# Side-chain changes in a nanobody against a pyridoxamine 5'-phosphate oxidase domain protein

A tryptophan in a loop, flanked by strands and helices, marked the site studied here. The target was a pyridoxamine 5'-phosphate oxidase N-terminal domain-containing protein from Chloroflexota, and the binder was a 124-residue nanobody. All structures and outcomes were computed by a predictive model rather than measured, and real binding may differ.

Target sequence: MTSSTTNYFAPLEGAQFMVLTTYRANGTAVPTTVWFADAGGTLYITTNVQLKKVGRIRANPAATVAASDRVGTVQGPAIPAQARVLEPAEFPAAEAALRAKYGDLYATMTAQMDATQPPNSRIFIAVTPP

Starting nanobody: QVQLQESGGGLVQPGGSLRLSCAASGFTLSDYAMSWVRQAPGEGREWVSGIDAGDSYTDYADSVKGRFTIARDNVKNTLYLLMDSLKSDDTAVYYCAKGGPFESFRYLESIDSWGQGTQVTVSS

A model of the two together, with the target as the first chain:
Amino acid sequence: MTSSTTNYFAPLEGAQFMVLTTYRANGTAVPTTVWFADAGGTLYITTNVQLKKVGRIRANPAATVAASDRVGTVQGPAIPAQARVLEPAEFPAAEAALRAKYGDLYATMTAQMDATQPPNSRIFIAVTPP
Amino acid sequence: QVQLQESGGGLVQPGGSLRLSCAASGFTLSDYAMSWVRQAPGEGREWVSGIDAGDSYTDYADSVKGRFTIARDNVKNTLYLLMDSLKSDDTAVYYCAKGGPFESFRYLESIDSWGQGTQVTVSS
Repeated sequence: MTSSTTNYFAPLEGAQFMVLTTYRANGTAVPTTVWFADAGGTLYITTNVQLKKVGRIRANPAATVAASDRVGTVQGPAIPAQARVLEPAEFPAAEAALRAKYGDLYATMTAQMDATQPPNSRIFIAVTPP
Repeated sequence: QVQLQESGGGLVQPGGSLRLSCAASGFTLSDYAMSWVRQAPGEGREWVSGIDAGDSYTDYADSVKGRFTIARDNVKNTLYLLMDSLKSDDTAVYYCAKGGPFESFRYLESIDSWGQGTQVTVSS
């Protein structure tokens, strides 16, 4: 029994990937396909601080999410959400959620990123109900 | 420093073939989703093909499917685009593109590094 009837993001249950849509200042929707983990009704993603979605989220927290396959083909309904770039004190909870879902693959990818990218390149984003 | 250097472009007749190469440095190419993206004169950038991190899962834009093949040589840290049955519509600057960590290859906004591009011209 893994389903929760109180989970706002229940349509994402079982999905390995999601399309996260963020918005430019002019309102243009910008989709990207990301890895995510649901912990307690909060979705966590990790990304490179240099990606433009980070700046878009800081400027406008409005977002949508939809279950997807590995290439971004949408497999479920678009769900309204909001996104927030986390502060470092919040990183351990986000990392724990992602590690729990993706296991050794997450550990390998983060080790490789940390070995090849400047310090502080890996950040976390929380996606919550609006 | 992440660097991507494309080569192999040129002038070719319709129906011809080219192989584009992208030498990567500053990172291990197989750790990231990688893409080829093209830009025709006066147009925006168009995703052409991608290959996923870690495995050989690939995908192609409908306009090139069956004609183009993306490949990766992990020993040489080099990405390739094998282009067959070229058409005038394939004329563009072709860019090698590196996806950010934990990103798939389909969306241009997932790209965190670009090469300078190589020109492909298909003329009758």

Residues are numbered sequentially along each chain, not by an antibody scheme. Of the nanobody's three binding loops, CDR1 initially met target Gln112 and Thr116, CDR2 met target Arg70 and Val71, and CDR3 spread across the site and reached the tryptophan, Trp35. Each variant was made from the best design so far, called the baseline.

1. Phe102Lys replaced a CDR3 ring that lay against target Trp35, Thr46, Tyr106, Met109 and Thr110. The variant ranked far lower and could not be placed reliably on the target. Burying a charge in this largely nonpolar pocket was probably costly.

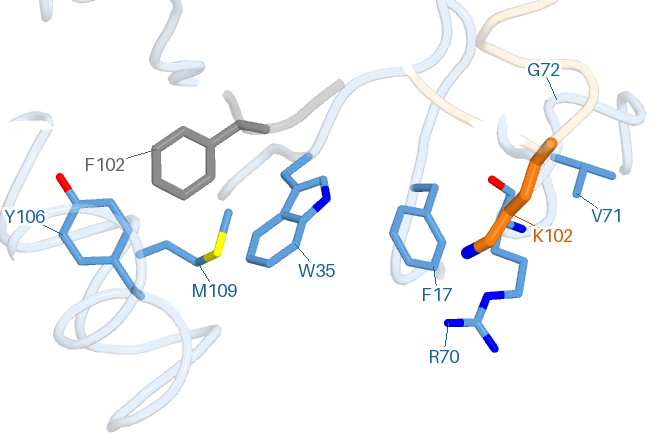
Phe102Lys laid onto the baseline pose, with the old side chain gray, the new one orange and target residues, including Trp35, Tyr106 and Met109, blue. Each close-up shows one of several predicted models, with close polar atoms joined by dashes; the description keeps to bonds found in a majority of the models.

2. Glu103Gln/Arg106Tyr altered two CDR3 residues. Glu103 had touched target Leu51 and formed a salt bridge with Lys53, while Arg106 had touched target Val71 and hydrogen-bonded to Thr73. Binding was predicted to be weaker, and the pose was uncertain. Loss of the salt bridge was a plausible cause, although this variant could not separate the changes.

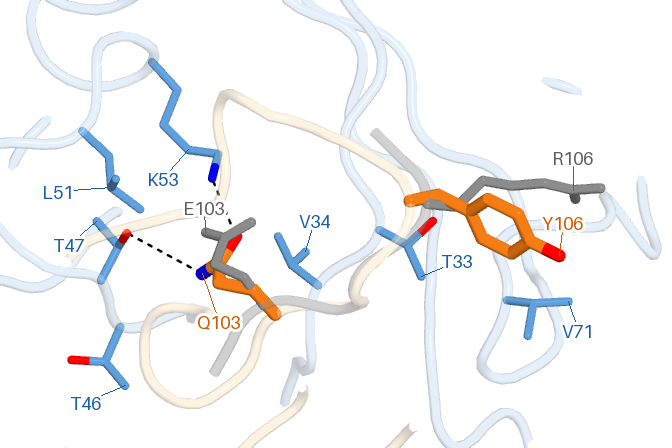
Glu103Gln/Arg106Tyr near target Leu51, Lys53 and Val71.

3. Phe102Val put a small, branched side chain in place of the ring beside target Trp35 and Tyr106. It ranked lower. No dependable pose emerged, but the result suggested that nonpolar character alone was not enough here.

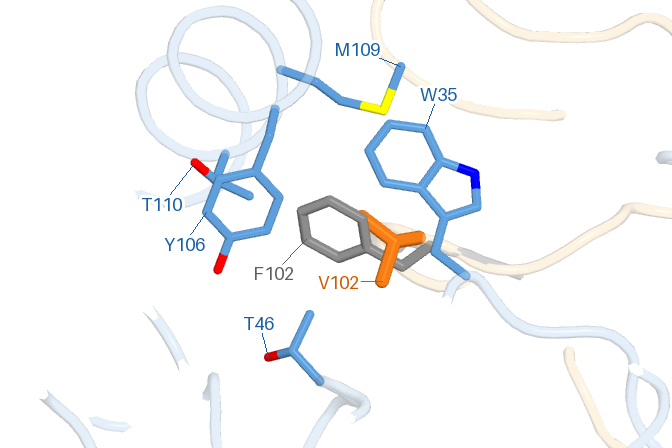
Phe102Val among target Trp35, Thr46, Tyr106 and Met109.

4. Asp55Trp/Phe102Thr removed the same ring along with a CDR2 salt bridge to target Arg70. The ranking hardly moved, and the baseline was kept. Thr102 retained most pocket contacts and hydrogen-bonded to the backbone of target Trp35 and Thr46, while Trp55 lay against target Trp35, Arg70 and Leu105. Either set of new contacts may have offset the missing ring.

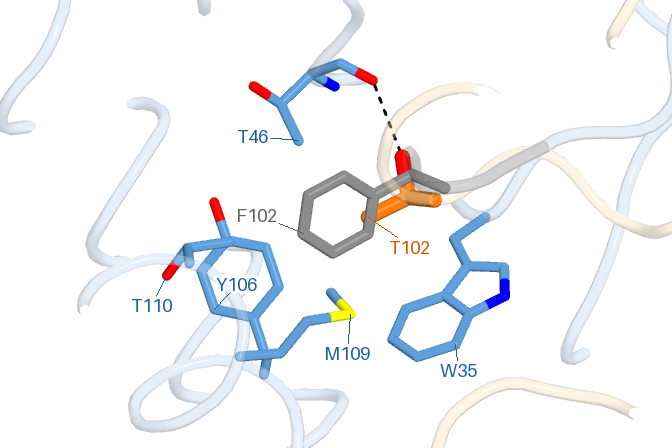
Phe102Thr among target Trp35, Thr46, Tyr106 and Met109.

5. Pro101His/Arg106Trp changed the CDR3 proline that touched target Asn48 and Met113 and the arginine that reached target Val71 and Thr73. This variant was predicted to bind more weakly. Its placement was too uncertain for contacts to explain why.

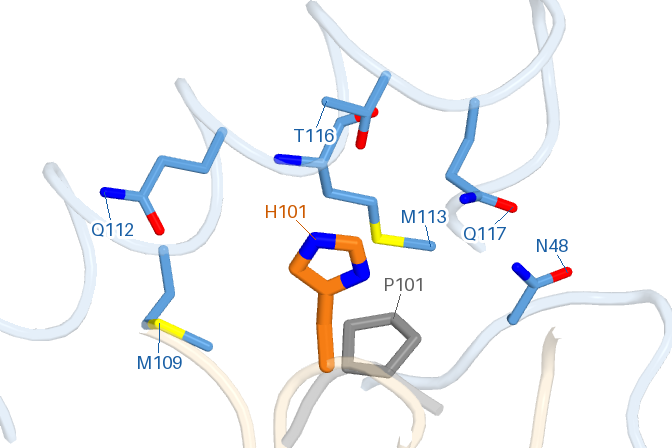
Pro101His near target Asn48, Met109 and Met113.

6. Asp31Arg/Glu109Asp involved two loops. In CDR1, Asp31 had hydrogen-bonded to target Gln112; in CDR3, Glu109 had touched target Val30 and formed salt bridges with Arg24 and Arg56. The variant ranked higher and became the baseline. Arg31 rested against target Thr108 and Gln112, while Asp109 kept target Val30 and Arg56, lost Arg24 and gained Thr32. The shorter acid may have fitted closer to the strand, but neither change could be credited alone.

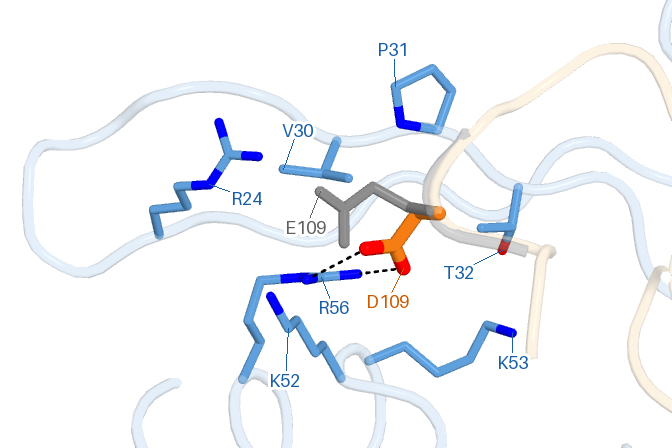
Glu109Asp near target Arg24, Val30, Thr32 and Arg56.

7. Glu103Arg/Phe105Trp reversed the charge paired with target Lys53 and enlarged a CDR3 ring resting on target Val71. Predicted binding was much weaker, with no reliable pose. Repulsion between the new arginine and target Lys53 was a likely cause, though the bulkier ring may have contributed.

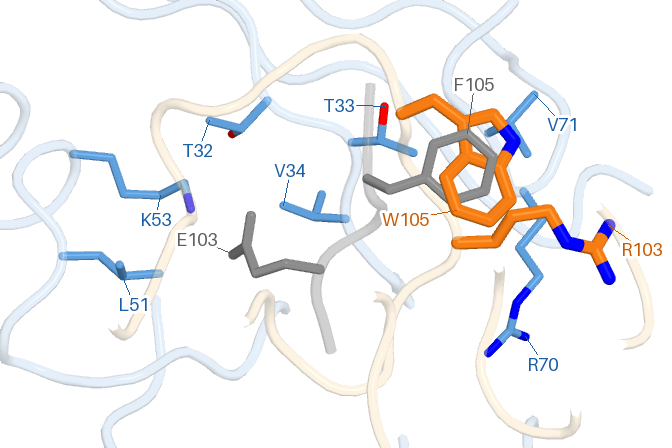
Glu103Arg/Phe105Trp laid onto the baseline pose, near target Lys53, Arg70 and Val71.

8. Gly100Ala added a methyl group at a CDR3 position that had made no consistent contact with the target. The variant was predicted to bind more tightly and was carried forward. Ala100 took over the contact with target Leu51 from Glu103, which now touched target Val34. The methyl group probably covered a small nonpolar patch and may also have steadied the loop.

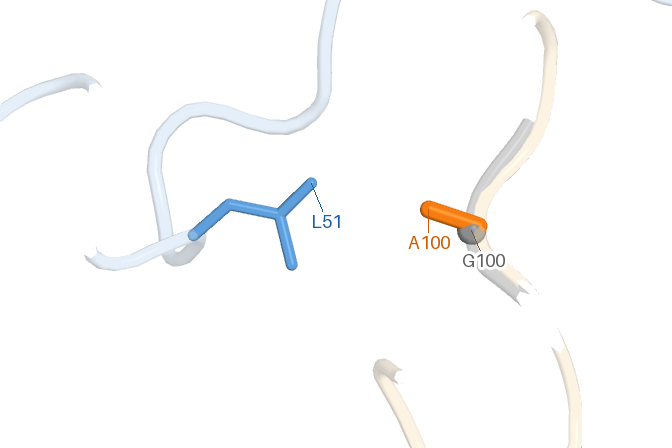
Gly100Ala beside target Leu51.

9. Ser110Asp placed an acid where a CDR3 serine had grazed target Thr32 and Thr33. It ranked lower. Asp110 hydrogen-bonded to the backbone of target Thr33, but binder Asp55 and Tyr57 lost their contacts with target Arg70. The new bond may not have repaid the cost of stripping water from a charged group.

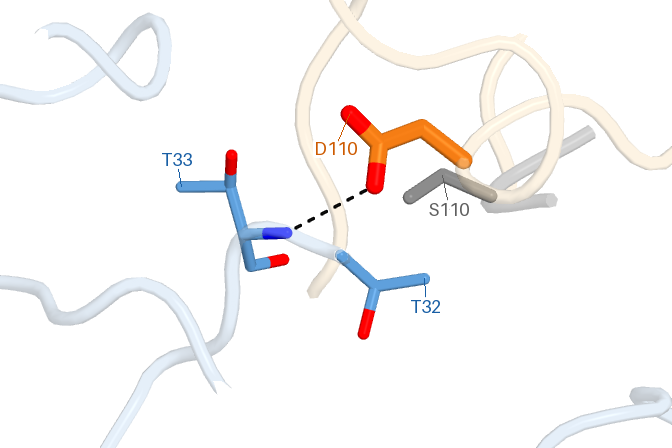
Ser110Asp beside target Thr32 and Thr33.

10. Arg31Asp/Ser56Gly restored the original residue where arginine touched target Gln112, and trimmed a CDR2 serine that had no regular partner. Predicted binding was essentially unchanged, so the baseline stood. Asp31 regained its hydrogen bond to target Gln112, and Gly56 remained unengaged. This hinted that Glu109Asp had supplied the gain in variant 6.

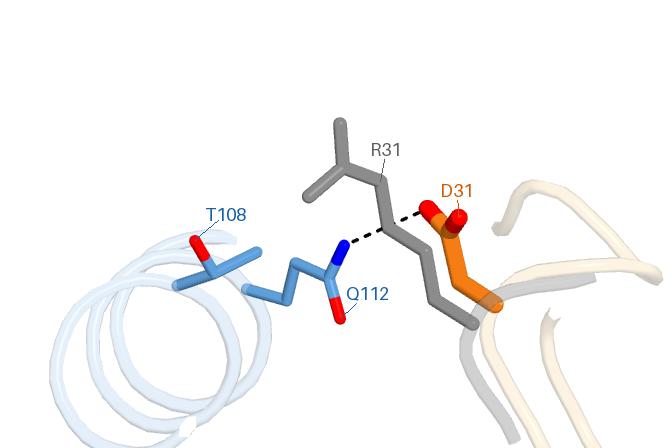
Arg31Asp beside target Thr108 and Gln112.

11. Glu103Leu/Arg106Leu substituted leucines for the acid that met target Val34 and Lys53 and the arginine that bonded to target Val71 and Thr73. The variant ranked far lower and had no trustworthy pose. Leucine could not pair with target Lys53, which again pointed toward position 103 without isolating it.

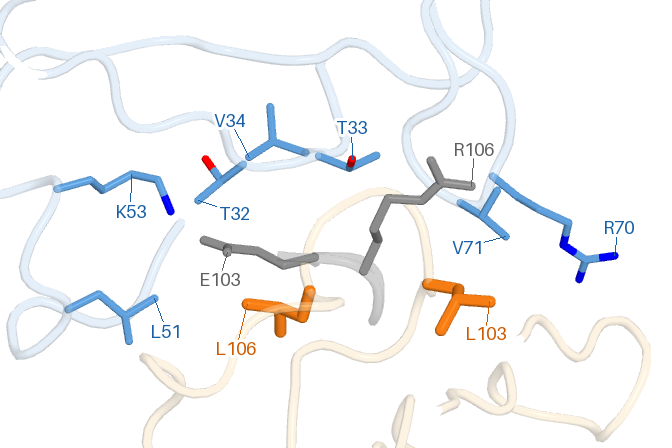
Glu103Leu/Arg106Leu laid onto the baseline pose, near target Val34, Lys53 and Val71.

12. Thr28Gln/Arg106Tyr changed a CDR1 threonine that brushed target Gln112 and the arginine bonded to target Val71 and Thr73. It ranked about level with the baseline and was not kept. Gln28 found no lasting partner, and Tyr106 touched target Val71 without the hydrogen bonds. Those bonds therefore seemed dispensable, making Glu103Gln the likelier cause of the loss in variant 2.

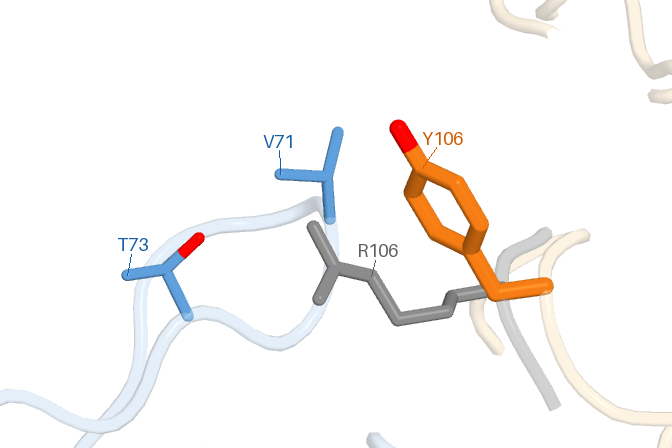
Arg106Tyr beside target Val71 and Thr73.

13. Phe102Leu exchanged the ring in the target's Trp35 pocket for an aliphatic side chain. Weaker binding was predicted. Leu102 kept the backbone hydrogen bond to target Trp35 and most pocket contacts but no longer reached Thr110, and binder Pro101 lost target Met109. Leucine apparently filled the pocket less completely.

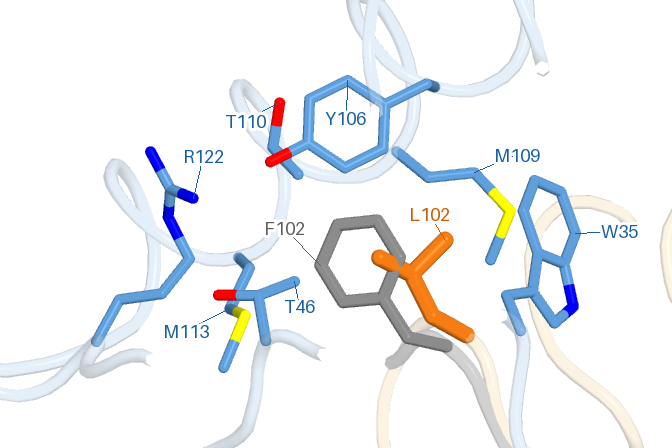
Phe102Leu among target Trp35, Tyr106, Met109 and Thr110.

14. Asp59Met/Glu103Phe replaced a CDR2 acid in faint contact with target Val71 and the CDR3 acid that met target Val34 and Lys53. This pair ranked far below the baseline, and its pose was unresolved. As in the other variants lacking Glu103, leaving target Lys53 without its partner was the probable cost.

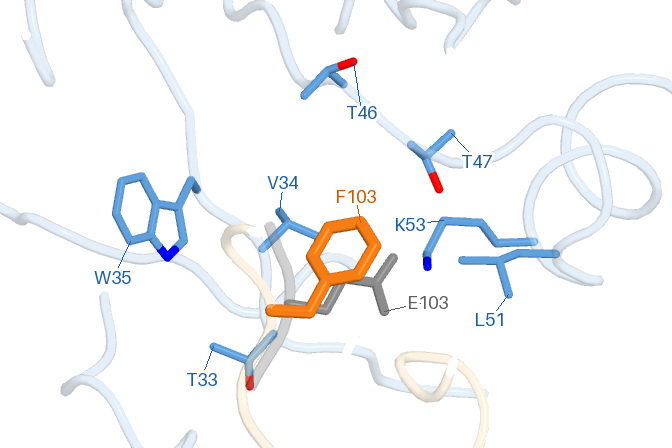
Glu103Phe near target Val34, Leu51 and Lys53.

15. Arg31Ile put a nonpolar side chain at the CDR1 position touching target Gln112. The ranking was about the same, and arginine stayed. Ile31 spread over target Leu105, Thr108, Met109 and Gln112, while binder Arg106 lost its bond to target Thr73. Broader contact with this helix brought no evident net benefit.

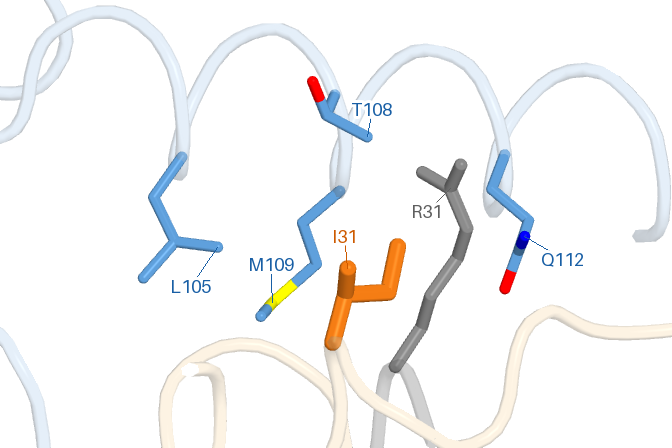
Arg31Ile beside target Leu105, Thr108, Met109 and Gln112.

16. Ser104His enlarged a CDR3 residue that touched target Thr33 and Val71 and hydrogen-bonded to the backbone of Thr33 and Arg70. The variant was predicted to bind more weakly. His104 kept both bonds, added another to target Trp35 and reached Phe17, while binder Arg106 lost its bond to target Val71. The contacts did not readily explain the decline, though the ring may have crowded the loop.

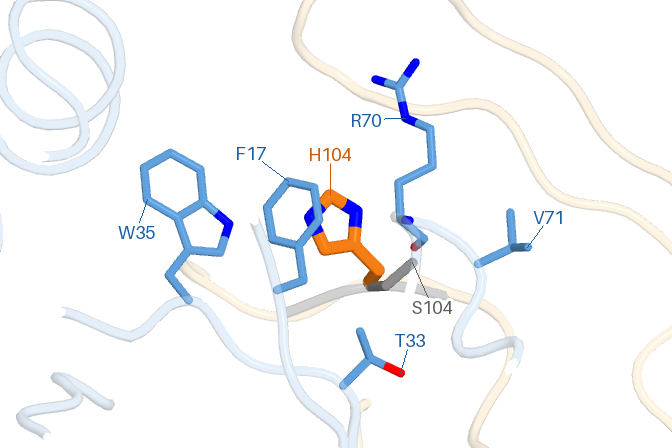
Ser104His among target Phe17, Thr33, Trp35 and Arg70.

17. Arg31Asn/Tyr32Phe altered neighboring CDR1 residues that both touched target Gln112. Predicted binding barely shifted, and neither change was retained. Phe32 preserved its contact, whereas Asn31 only skimmed target Met109 and Gln112. Neither the arginine's charge nor the tyrosine's hydroxyl appeared essential.

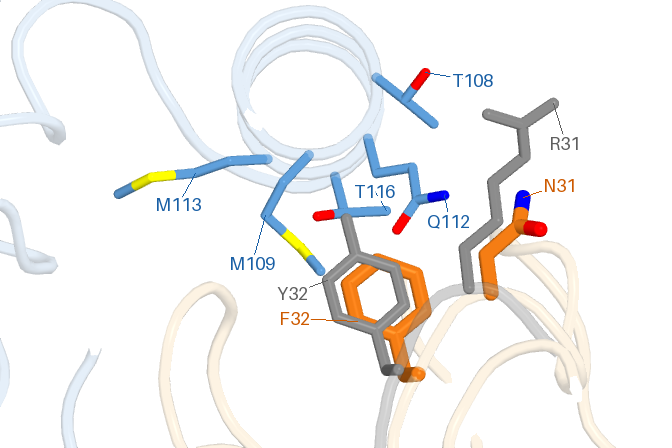
Arg31Asn/Tyr32Phe near target Met109, Gln112 and Thr116.

18. Ser104Gly/Arg106Pro removed the serine side chain beside target Thr33, Arg70 and Val71 and the arginine bonded to target Val71 and Thr73. The variant ranked higher and became the baseline. Gly104 kept only the backbone bond to target Thr33, and Pro106 made no persistent contact. Binder Val2 and Tyr32 gained contact with target Thr116, as binder Asp55 and Tyr57 let go of target Arg70. Flexible glycine and rigid proline may together have favored a better-fitting loop shape.

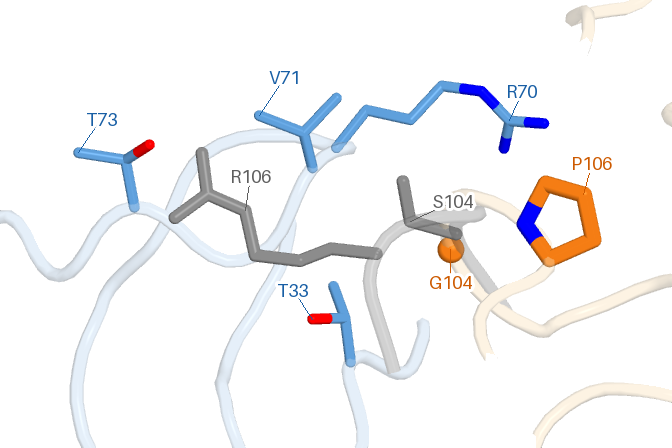
Ser104Gly/Arg106Pro near target Thr33, Arg70, Val71 and Thr73.

The best design overall carried Asp31Arg/Gly100Ala/Ser104Gly/Arg106Pro/Glu109Asp. It ranked far higher than the starting nanobody, and its interface was predicted with confidence.

Final nanobody: QVQLQESGGGLVQPGGSLRLSCAASGFTLSRYAMSWVRQAPGEGREWVSGIDAGDSYTDYADSVKGRFTIARDNVKNTLYLLMDSLKSDDTAVYYCAKGAPFEGFPYLDSIDSWGQGTQVTVSS

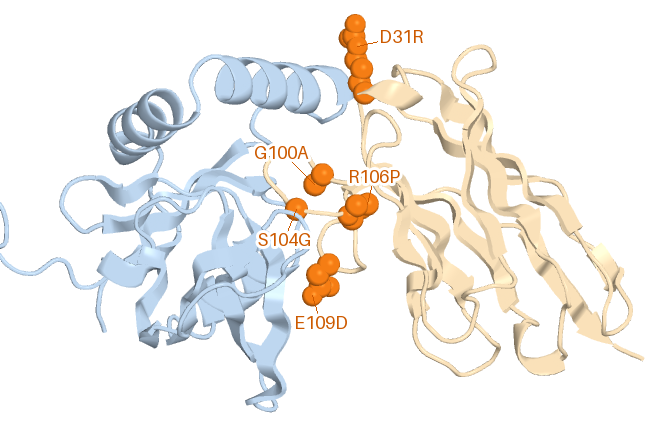
The whole final complex, with the target pale blue, the binder pale orange and the side chains that differ from the start as orange spheres.

The predictions favored a binder anchored by two adjacent CDR3 residues. Phenylalanine at 102 filled the target pocket formed by Trp35, Thr46, Tyr106, Met109, Thr110 and Met113, and glutamate at 103 paired with target Lys53. Every variant lacking that glutamate ranked lower, although each carried a second change. Backbone hydrogen bonds from binder positions 102 to 105 to target Thr33, Trp35 and Arg70 held this stretch in place.

Around these anchors, the predictions favored alanine at 100, a short acid at 109 facing target Arg56, and glycine at 104 together with proline at 106; only the alanine was tested alone. Binder Pro101 and an aromatic ring at 32 covered the target helix around Gln112, while position 31 accepted charged, polar and nonpolar residues alike. The predictions disfavored lysine or a smaller aliphatic residue at 102, loss of the acid at 103, a bulky histidine at 104 and an added acid at 110. Extra contacts alone did not reliably raise a design's rank.